Student: The target is bacterial serine acetyltransferase: MKKSIKSSFIYSFFKLSNYFATNNNKILRIFGIPIRILYKLIIEFIMSVEIPDKLKVGKNFNIYHGIGIVINANCIIGDNVSIRQNTTLGSKYDGGPCPKIGNNVDIGCNTVIIGDISIGDNVIIGAGSVVTKSFPDNCIIAGNPTRIIKELN

The starting minibinder is: MEKYMKYKYKVIEYAENGDLENAKRVMREGLKKAKTADEKLYLMVLFFNILDPYLSKEELRELFEETKKLVPGVPDEDLAEAYKQYVQ

A model of the two together, with the target as the first chain:
């Protein structure tokens, strides 16, 4: 699959900065400080893609468009998750617990996922959804407030 | 749903390259391959998540009406909820 230059740049820079930010080797974390500063300046400040480089995310994290994404560093994201512009993953209040997102989750743009909740595996979230409760594996969810449109076999 | 992932990535690729005609063609192919109403609804929502940023609200509305014809068996209430999410 071919990604746009913008999407590839965001993902590659995130992976590089994440490597240093989450490394167990203290020397590598220190050497990574300049890269992490550049990541915050370019990706978060200039491009307005607020994906913290300490984020715990699995393989194949797909970031489309990027602008207006805000993710709390305490979120946990599984493998093969797609996220799009103007989407918030976070807590309901400062210092509160954050969502855990499973594997193979497709998140439409303009979506809010907040609170001490978990989203299962193989879930698709329609654009514009406000997700404030947990949802099981294998479903289509959408709405504000979000509900299960269909459970999948 | 893993079996439909090739359609997802092809639609993304065409859309990112500005080829919306082929993106829609691949979308239709994927919907026709889906056997159950649940699979059709899943793919419909997936493709609209992908195409939403590339189309105006009027274009999304037109695509939605066309796509409804390709997803027989999907209950009207499920389609109405999808309509609210993408084309209101």
């Amino acid at each position: 699959m071919k990604k746009s230059i913008k999407s590839s740049f965001i993902y590659s820079f995130f992976k590089l900065s994440n490597y240093f930010a989450t490394n167990n080797n203290k020397i590598l974390r220190i050497f990574g400080i300049p890269i992490r500063i550049l990541y915050k300046l370019i990706i978060e400040f200039i491009m307005s893609v607020e994906i913290p480089d300490k984020l715990k995310v699995g393989k194949n994290f797909n970031i489309y468009h990027g602008i207006g994404i805000v993710i709390n560093a305490n979120c946990i994201i599984g493998d093969n998750v797609s996220i799009r512009q103007n989407t918030t993953l976070g807590s309901k209040y400062d210092g509160g617990p954050c969502p855990k997102i499973g594997n193979n989750v497709d998140i439409g743009c303009n979506t809010v996922i907040i609170g001490d909740i978990s989203i299962g595996d193989n879930v698709i979230i329609g654009a514009g959804s406000v997700v404030t409760k947990s949802f099981p594996d294998n479903c289509i969810i959408a709405g504000n407030p979000t509900r299960i449109i269909k459970e999948l076999n | 749903m893993e079996k439909y992932m090739k359609y997802k990535y092809k639609v993304i690729e065409y859309a990112e390259n500005g080829d919306l005609e082929n993106a829609k063609r691949v979308m239709r192919e994927g919907l026709k391959k889906a056997k159950t109403a649940d699979e059709k609804l899943y793919l419909m929502v997936l493709f609209f998540n992908i195409l939403d940023p590339y189309l105006s609200k009027e274009e999304l509305r037109e695509l939605f009406e066309e796509t409804k014809k390709l997803v027989p068996g999907v209950p009207d209430e499920d389609l109405a909820e999808a309509y609210k999410q993408y084309v209101q």

Tutor: All structures and binding outcomes here come from computation, not measurement.

Student: For the first step, where does the binder with Leu46Asn + Asp78Ile stand against the start?

Tutor: Behind it, in the predictions. Leu46 rests against target Asp106 and Ile124, which asparagine hardly reaches. Ile78 still touches target Ile149 but cannot keep aspartate's salt bridge to target Lys150. Either substitution could be responsible, and the start remains the working design.

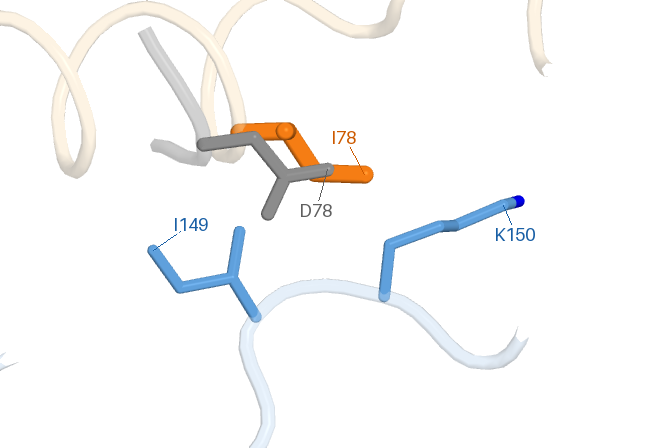
Asp78Ile is shown with the old side chain in gray, the new in orange, and target Ile149 and Lys150 in blue. These views use one predicted model apiece and draw its polar contacts as dashes; the text goes by what most predictions agree on, which may be fewer bonds.

Student: Does Glu81Tyr leave the target bound more firmly?

Tutor: Yes, more firmly, as modelled. Glu81, on helix 5, pairs with target Arg147 and touches target Ile149. Tyrosine instead lies against the target's Gly143 and Arg147 and hydrogen-bonds to its backbone at Pro145. The ring's fit apparently outweighs the lost salt bridge, and Glu81Tyr enters the working design.

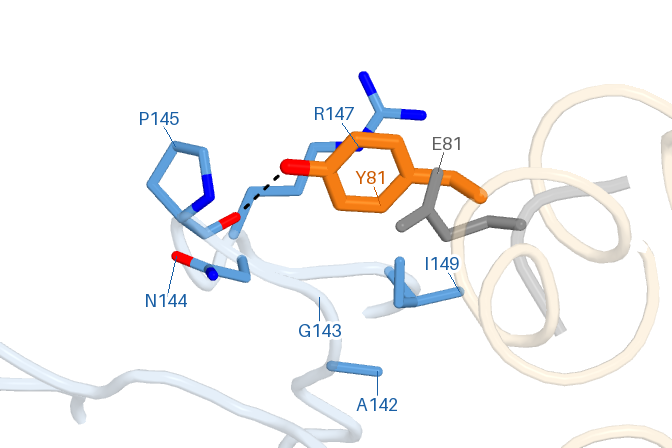
Glu81Tyr is shown beside target Gly143, Pro145, Arg147 and Ile149.

Student: Would Asn49Arg be expected to raise or lower binding from there?

Tutor: Lower it, most likely. Asn49, on helix 3, hydrogen-bonds to the target's Asp106 and its backbone at Ile125 and Ala127. Arginine makes a salt bridge with Asp106 but loses the Ala127 bond and brings positive charge near target Arg84, while the binder shifts. Repulsion may contribute, and Asn49 stays.

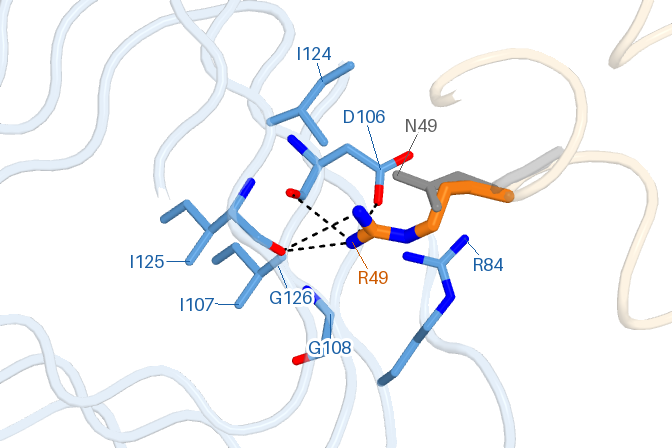
Asn49Arg is shown near target Arg84 and Asp106, with the old binder laid onto the new pose.

Student: Does the opposite charge, Asn49Asp, damage binding?

Tutor: It does; predicted binding suffers greatly. Aspartate keeps the bond to target Ala127, but loses those to target Asp106 and Ile125 and sets a negative charge beside Asp106. With both Arg84 and Asp106 nearby, this patch of the target seems awkward for either charge.

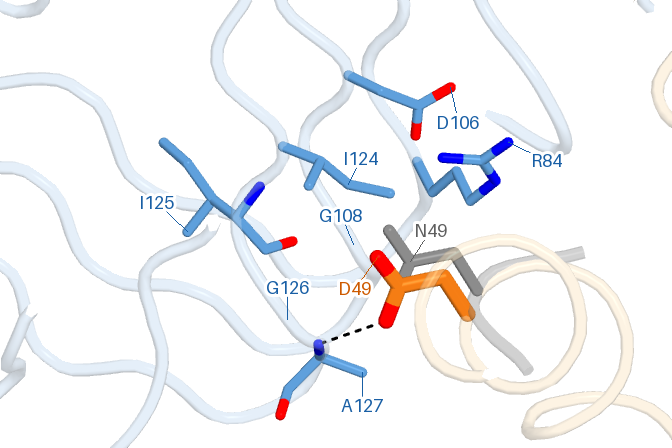
Asn49Asp is shown among target Arg84, Asp106, Ile125 and Ala127.

Student: Where does Asp38Lys + Asn49Ala stand relative to the working design?

Tutor: Far behind in the predictions, with no reliable placement of the binder, so I can only reason from the old contacts. Asp38 forms a salt bridge with target Lys150, which lysine would probably repel, and alanine cannot make Asn49's side-chain hydrogen bonds. Their effects cannot be separated.

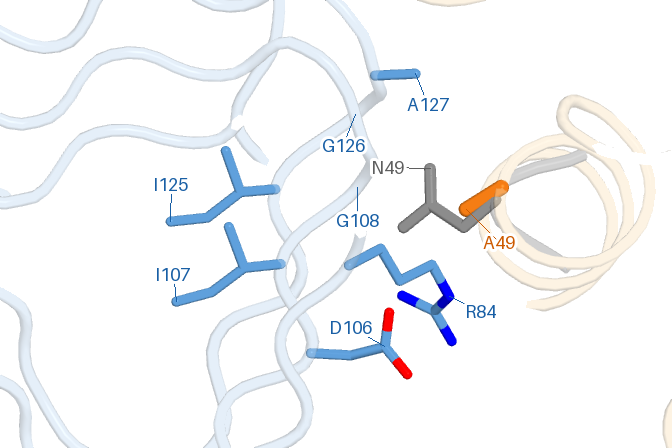
Asn49Ala is shown near target Arg84, Asp106 and Ala127, with the variant laid onto the earlier pose.

Student: Is the target held more firmly with Tyr9Glu + Asn49His?

Tutor: Yes, the computed binding is firmer. Tyr9 touches target Met1, whereas Glu9 has no lasting partner. His49 gives up asparagine's bonds to the target backbone, but rests against target Arg84 and Asp106 and adds a hydrogen bond to Arg84. A largely neutral, polar ring may suit that pair of charges.

The binder also shifts, bringing its Met1 to target Asn122 and its Met5 and Lys8 to target Asn104, while losing contacts with target Tyr64 and His65. Neither substitution can take sole credit, and both are carried forward.

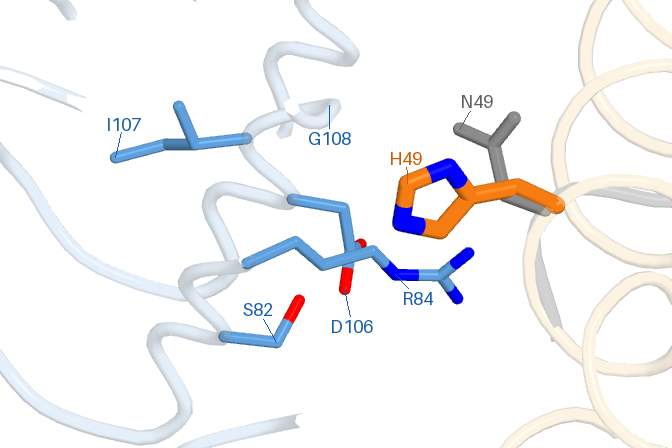
Asn49His is shown near target Arg84 and Asp106, with the old binder laid onto the new pose.

Student: Should Tyr42Thr raise or lower binding?

Tutor: Lower it sharply, by prediction. Tyr42, on helix 3, spans target Asn122, Ile124, Ile140 and Leu152 and hydrogen-bonds to the Asn122 backbone. The variant has no trustworthy bound arrangement; threonine is probably too short to cover this mostly hydrophobic surface.

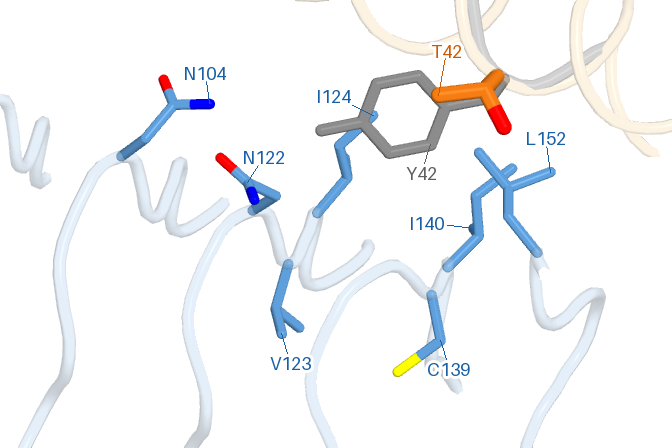
Tyr42Thr is shown against target Asn122, Ile124, Ile140 and Leu152, with the variant laid onto the earlier pose.

Student: Does Asp52Gln harm binding?

Tutor: It does; modelled binding suffers badly. Yet Asp52 only grazes target Arg84, and glutamine makes no consistent contact. Losing a negative charge near that arginine might matter, but the contacts don't explain so large a drop.

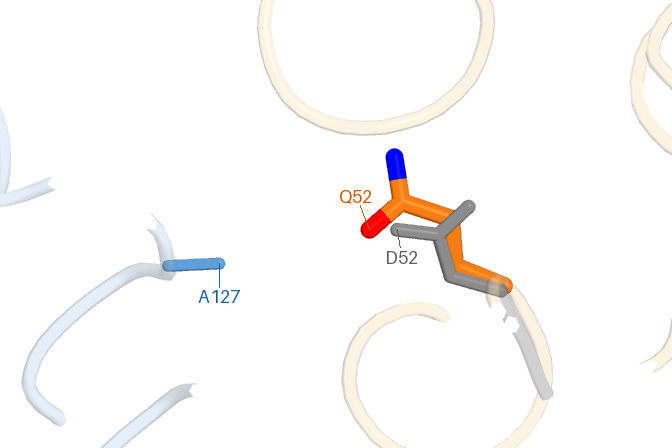
Asp52Gln is shown with target Ala127, with the old binder laid onto the new pose.

Student: How does Val45Met compare with the working design?

Tutor: It is predicted to fall far behind. Val45, about a helical turn from Tyr42, sits against Ile124 and Ile140 on the target's strands. With methionine, the binder cannot be placed with confidence. I infer that compact valine fits where a longer chain crowds the interface, even though both are hydrophobic.

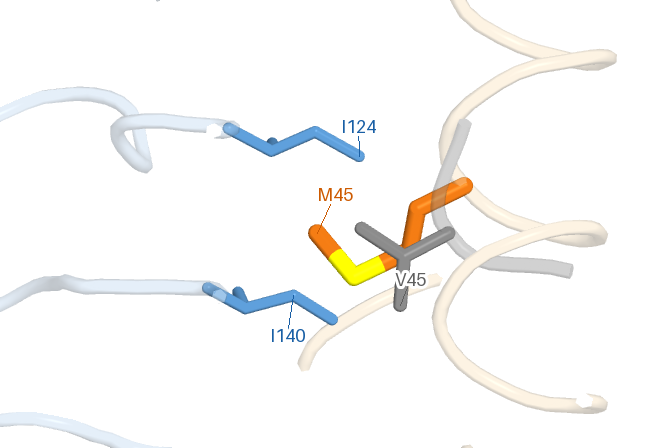
Val45Met is shown beside target Ile124 and Ile140.

Student: Does Leu41Phe give a firmer hold on the target?

Tutor: Yes, a firmer hold is expected. Leu41, also on helix 3, contacts target Ile140 and Lys150. Phenylalanine keeps both and reaches target Ile149 too, so the broader ring plausibly buries more nonpolar surface. It joins the working design.

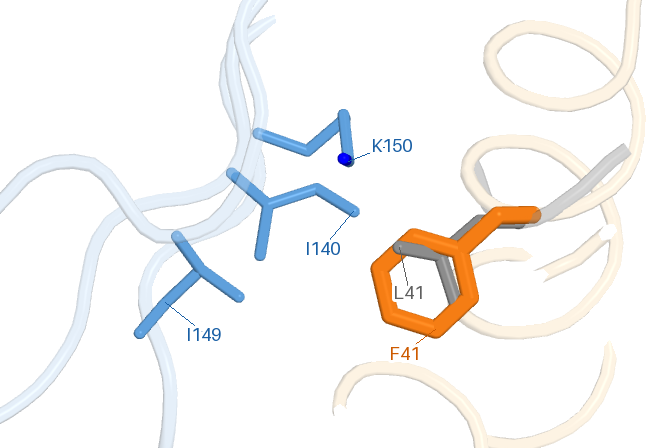
Leu41Phe is shown against target Ile140, Ile149 and Lys150.

Student: Would Asn17Phe move binding up or down?

Tutor: Neither; predicted binding is about the same. Asn17, on helix 1, only brushes target Lys2, and phenylalanine finds no stable partner. A backbone hydrogen bond between binder Glu16 and target Lys3 disappears without evident cost. The working design keeps Asn17.

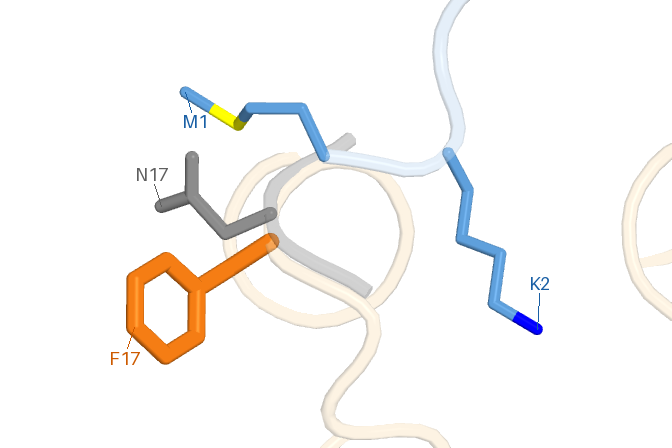
Asn17Phe is shown near target Met1 and Lys2.

Student: Is Pro53Ser damaging?

Tutor: It isn't; computed binding holds steady. Proline leans on target Arg84, while serine hydrogen-bonds to it. One interaction may simply compensate for the other, and this step is not carried forward.

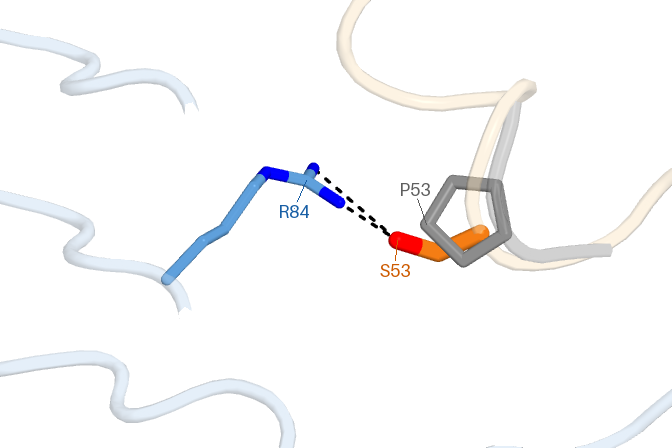
Pro53Ser is shown beside target Arg84.

Student: Where does Glu16Asp + Phe41Tyr stand?

Tutor: Behind the working design, as modelled. Asp16 preserves glutamate's contacts with target Lys3. Tyr41 keeps target Ile140 and Lys150 but loses Ile149, and binder Tyr81 comes away from Ile140. The added hydroxyl may disturb this hydrophobic cluster, though the pair doesn't isolate its effect.

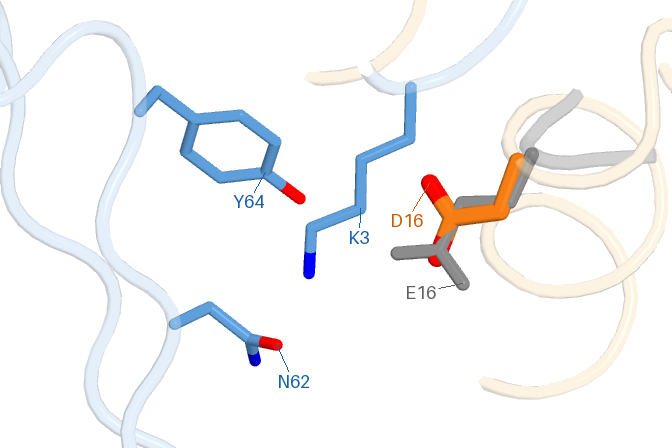
Glu16Asp is shown near target Lys3, Asn62 and Tyr64.

Student: Does Tyr81Met leave the target bound more firmly?

Tutor: No, much less firmly, according to the predictions. In the working design, Tyr81 now covers target Ile140, Ala142 and Ile149. Methionine retains only Ile149, suggesting that a flexible chain cannot replace the broad ring.

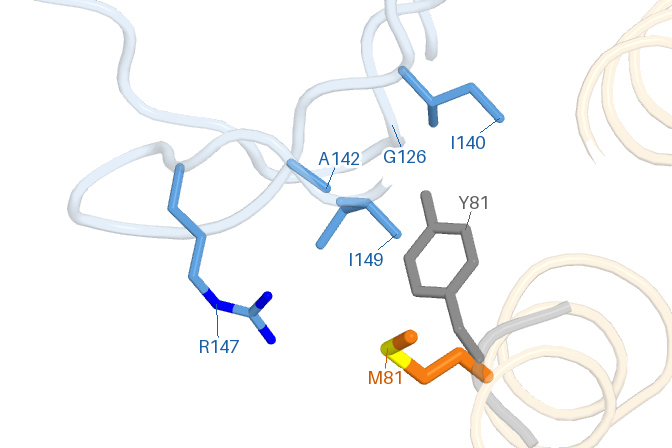
Tyr81Met is shown against target Ile140, Ala142 and Ile149.

Student: Would another ring, Tyr81His, raise or lower binding?

Tutor: Lower it, in the model. Histidine likewise keeps only target Ile149, and binder Tyr42 loses its packing against target Asn122. The setback is smaller than with methionine, but this more polar ring seems too small for the patch.

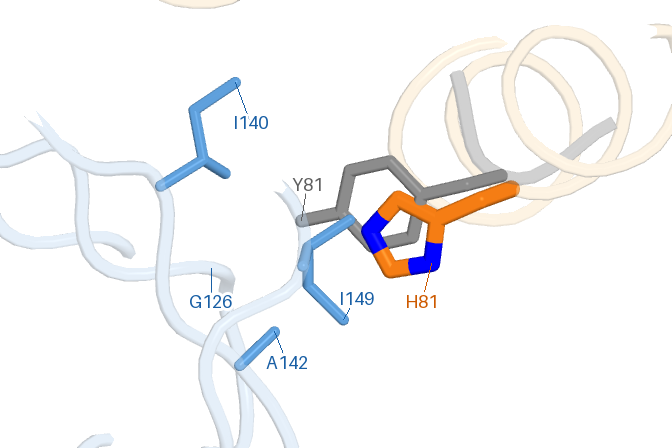
Tyr81His is shown with target Gly126, Ile140, Ala142 and Ile149.

Student: Does Glu39Arg hurt binding?

Tutor: It doesn't; binding is expected to stay level. Both side chains touch target Leu152, and arginine adds a hydrogen bond to the backbone of target Asn153. A bond at the very end of a chain may be worth little, and Glu39 stays.

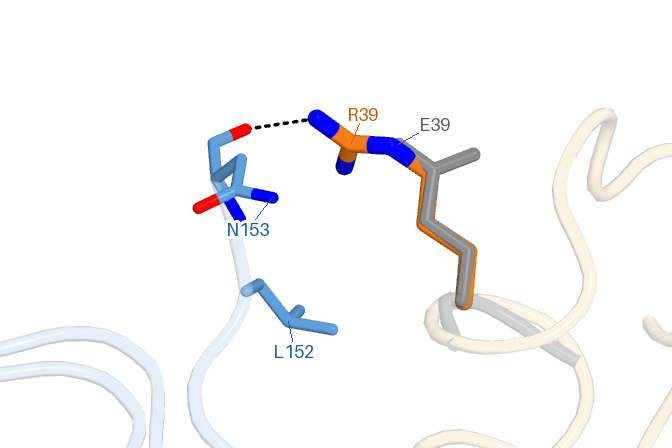
Glu39Arg is shown beside target Leu152 and Asn153.

Student: Where does Asn17Arg stand against the working design?

Tutor: Level with it in predicted binding. Like asparagine, arginine scarcely meets target Lys2, and a new contact between binder Leu20 and target Met1 brings no clear benefit. Position 17 appears peripheral, and the substitution is not kept.

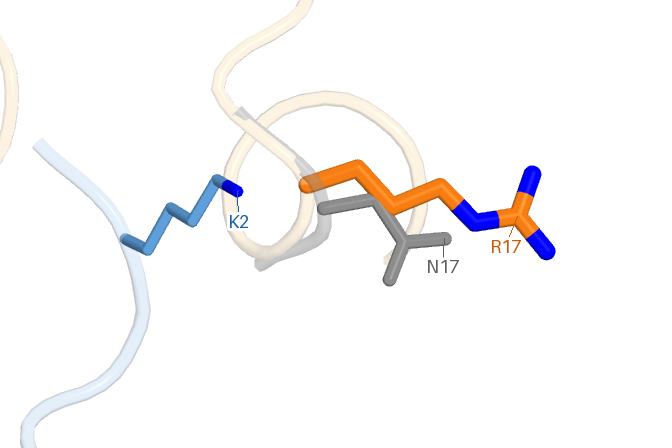
Asn17Arg is shown near target Lys2.

Student: Which design is best overall?

Tutor: The one carrying Tyr9Glu + Leu41Phe + Asn49His + Glu81Tyr. It is predicted to bind far better than the start, with a confidently modelled interface. Its sequence is: MEKYMKYKEKVIEYAENGDLENAKRVMREGLKKAKTADEKFYLMVLFFHILDPYLSKEELRELFEETKKLVPGVPDEDLAYAYKQYVQ

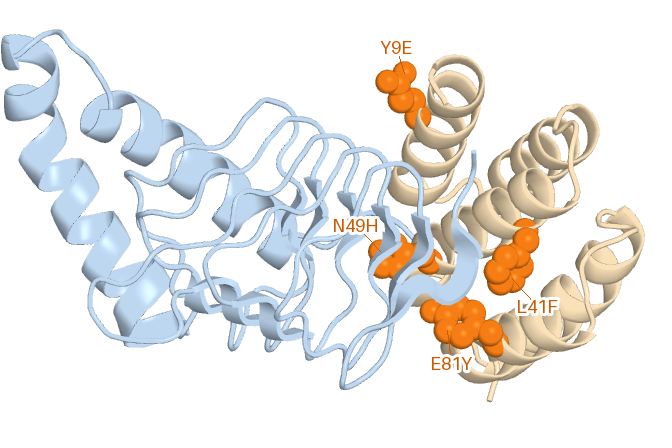
The final complex is shown with the target in pale blue, the binder in pale orange, and the side chains changed by Tyr9Glu + Leu41Phe + Asn49His + Glu81Tyr as orange spheres.

Student: What does this target want from a binder?

Tutor: The predictions favor well-fitted hydrophobic cover over the target's Ile124, Ile140, Ala142 and Ile149. The binder supplies it from helices 3 and 5, with broad rings at Phe41, Tyr42 and Tyr81, a compact Val45, and Leu46 alongside.

Around that core, they favor polar partners: binder Lys8 opposite target Asp106, binder Asp38 and Asp78 opposite target Lys150, and a largely neutral hydrogen-bonding residue at binder position 49, where histidine does best in the company of Glu9. Binder Asp52 is worth keeping too, although the reason is unclear.

Binder positions 17, 39 and 53 tolerate the substitutions tried. The predictions argue against a full charge at 49, a longer chain at 45, and smaller replacements for the tyrosines at 42 and 81. Less certainly, since those substitutions come in pairs, they also disfavor a hydroxyl on the ring at 41 and the loss of either acidic partner of target Lys150.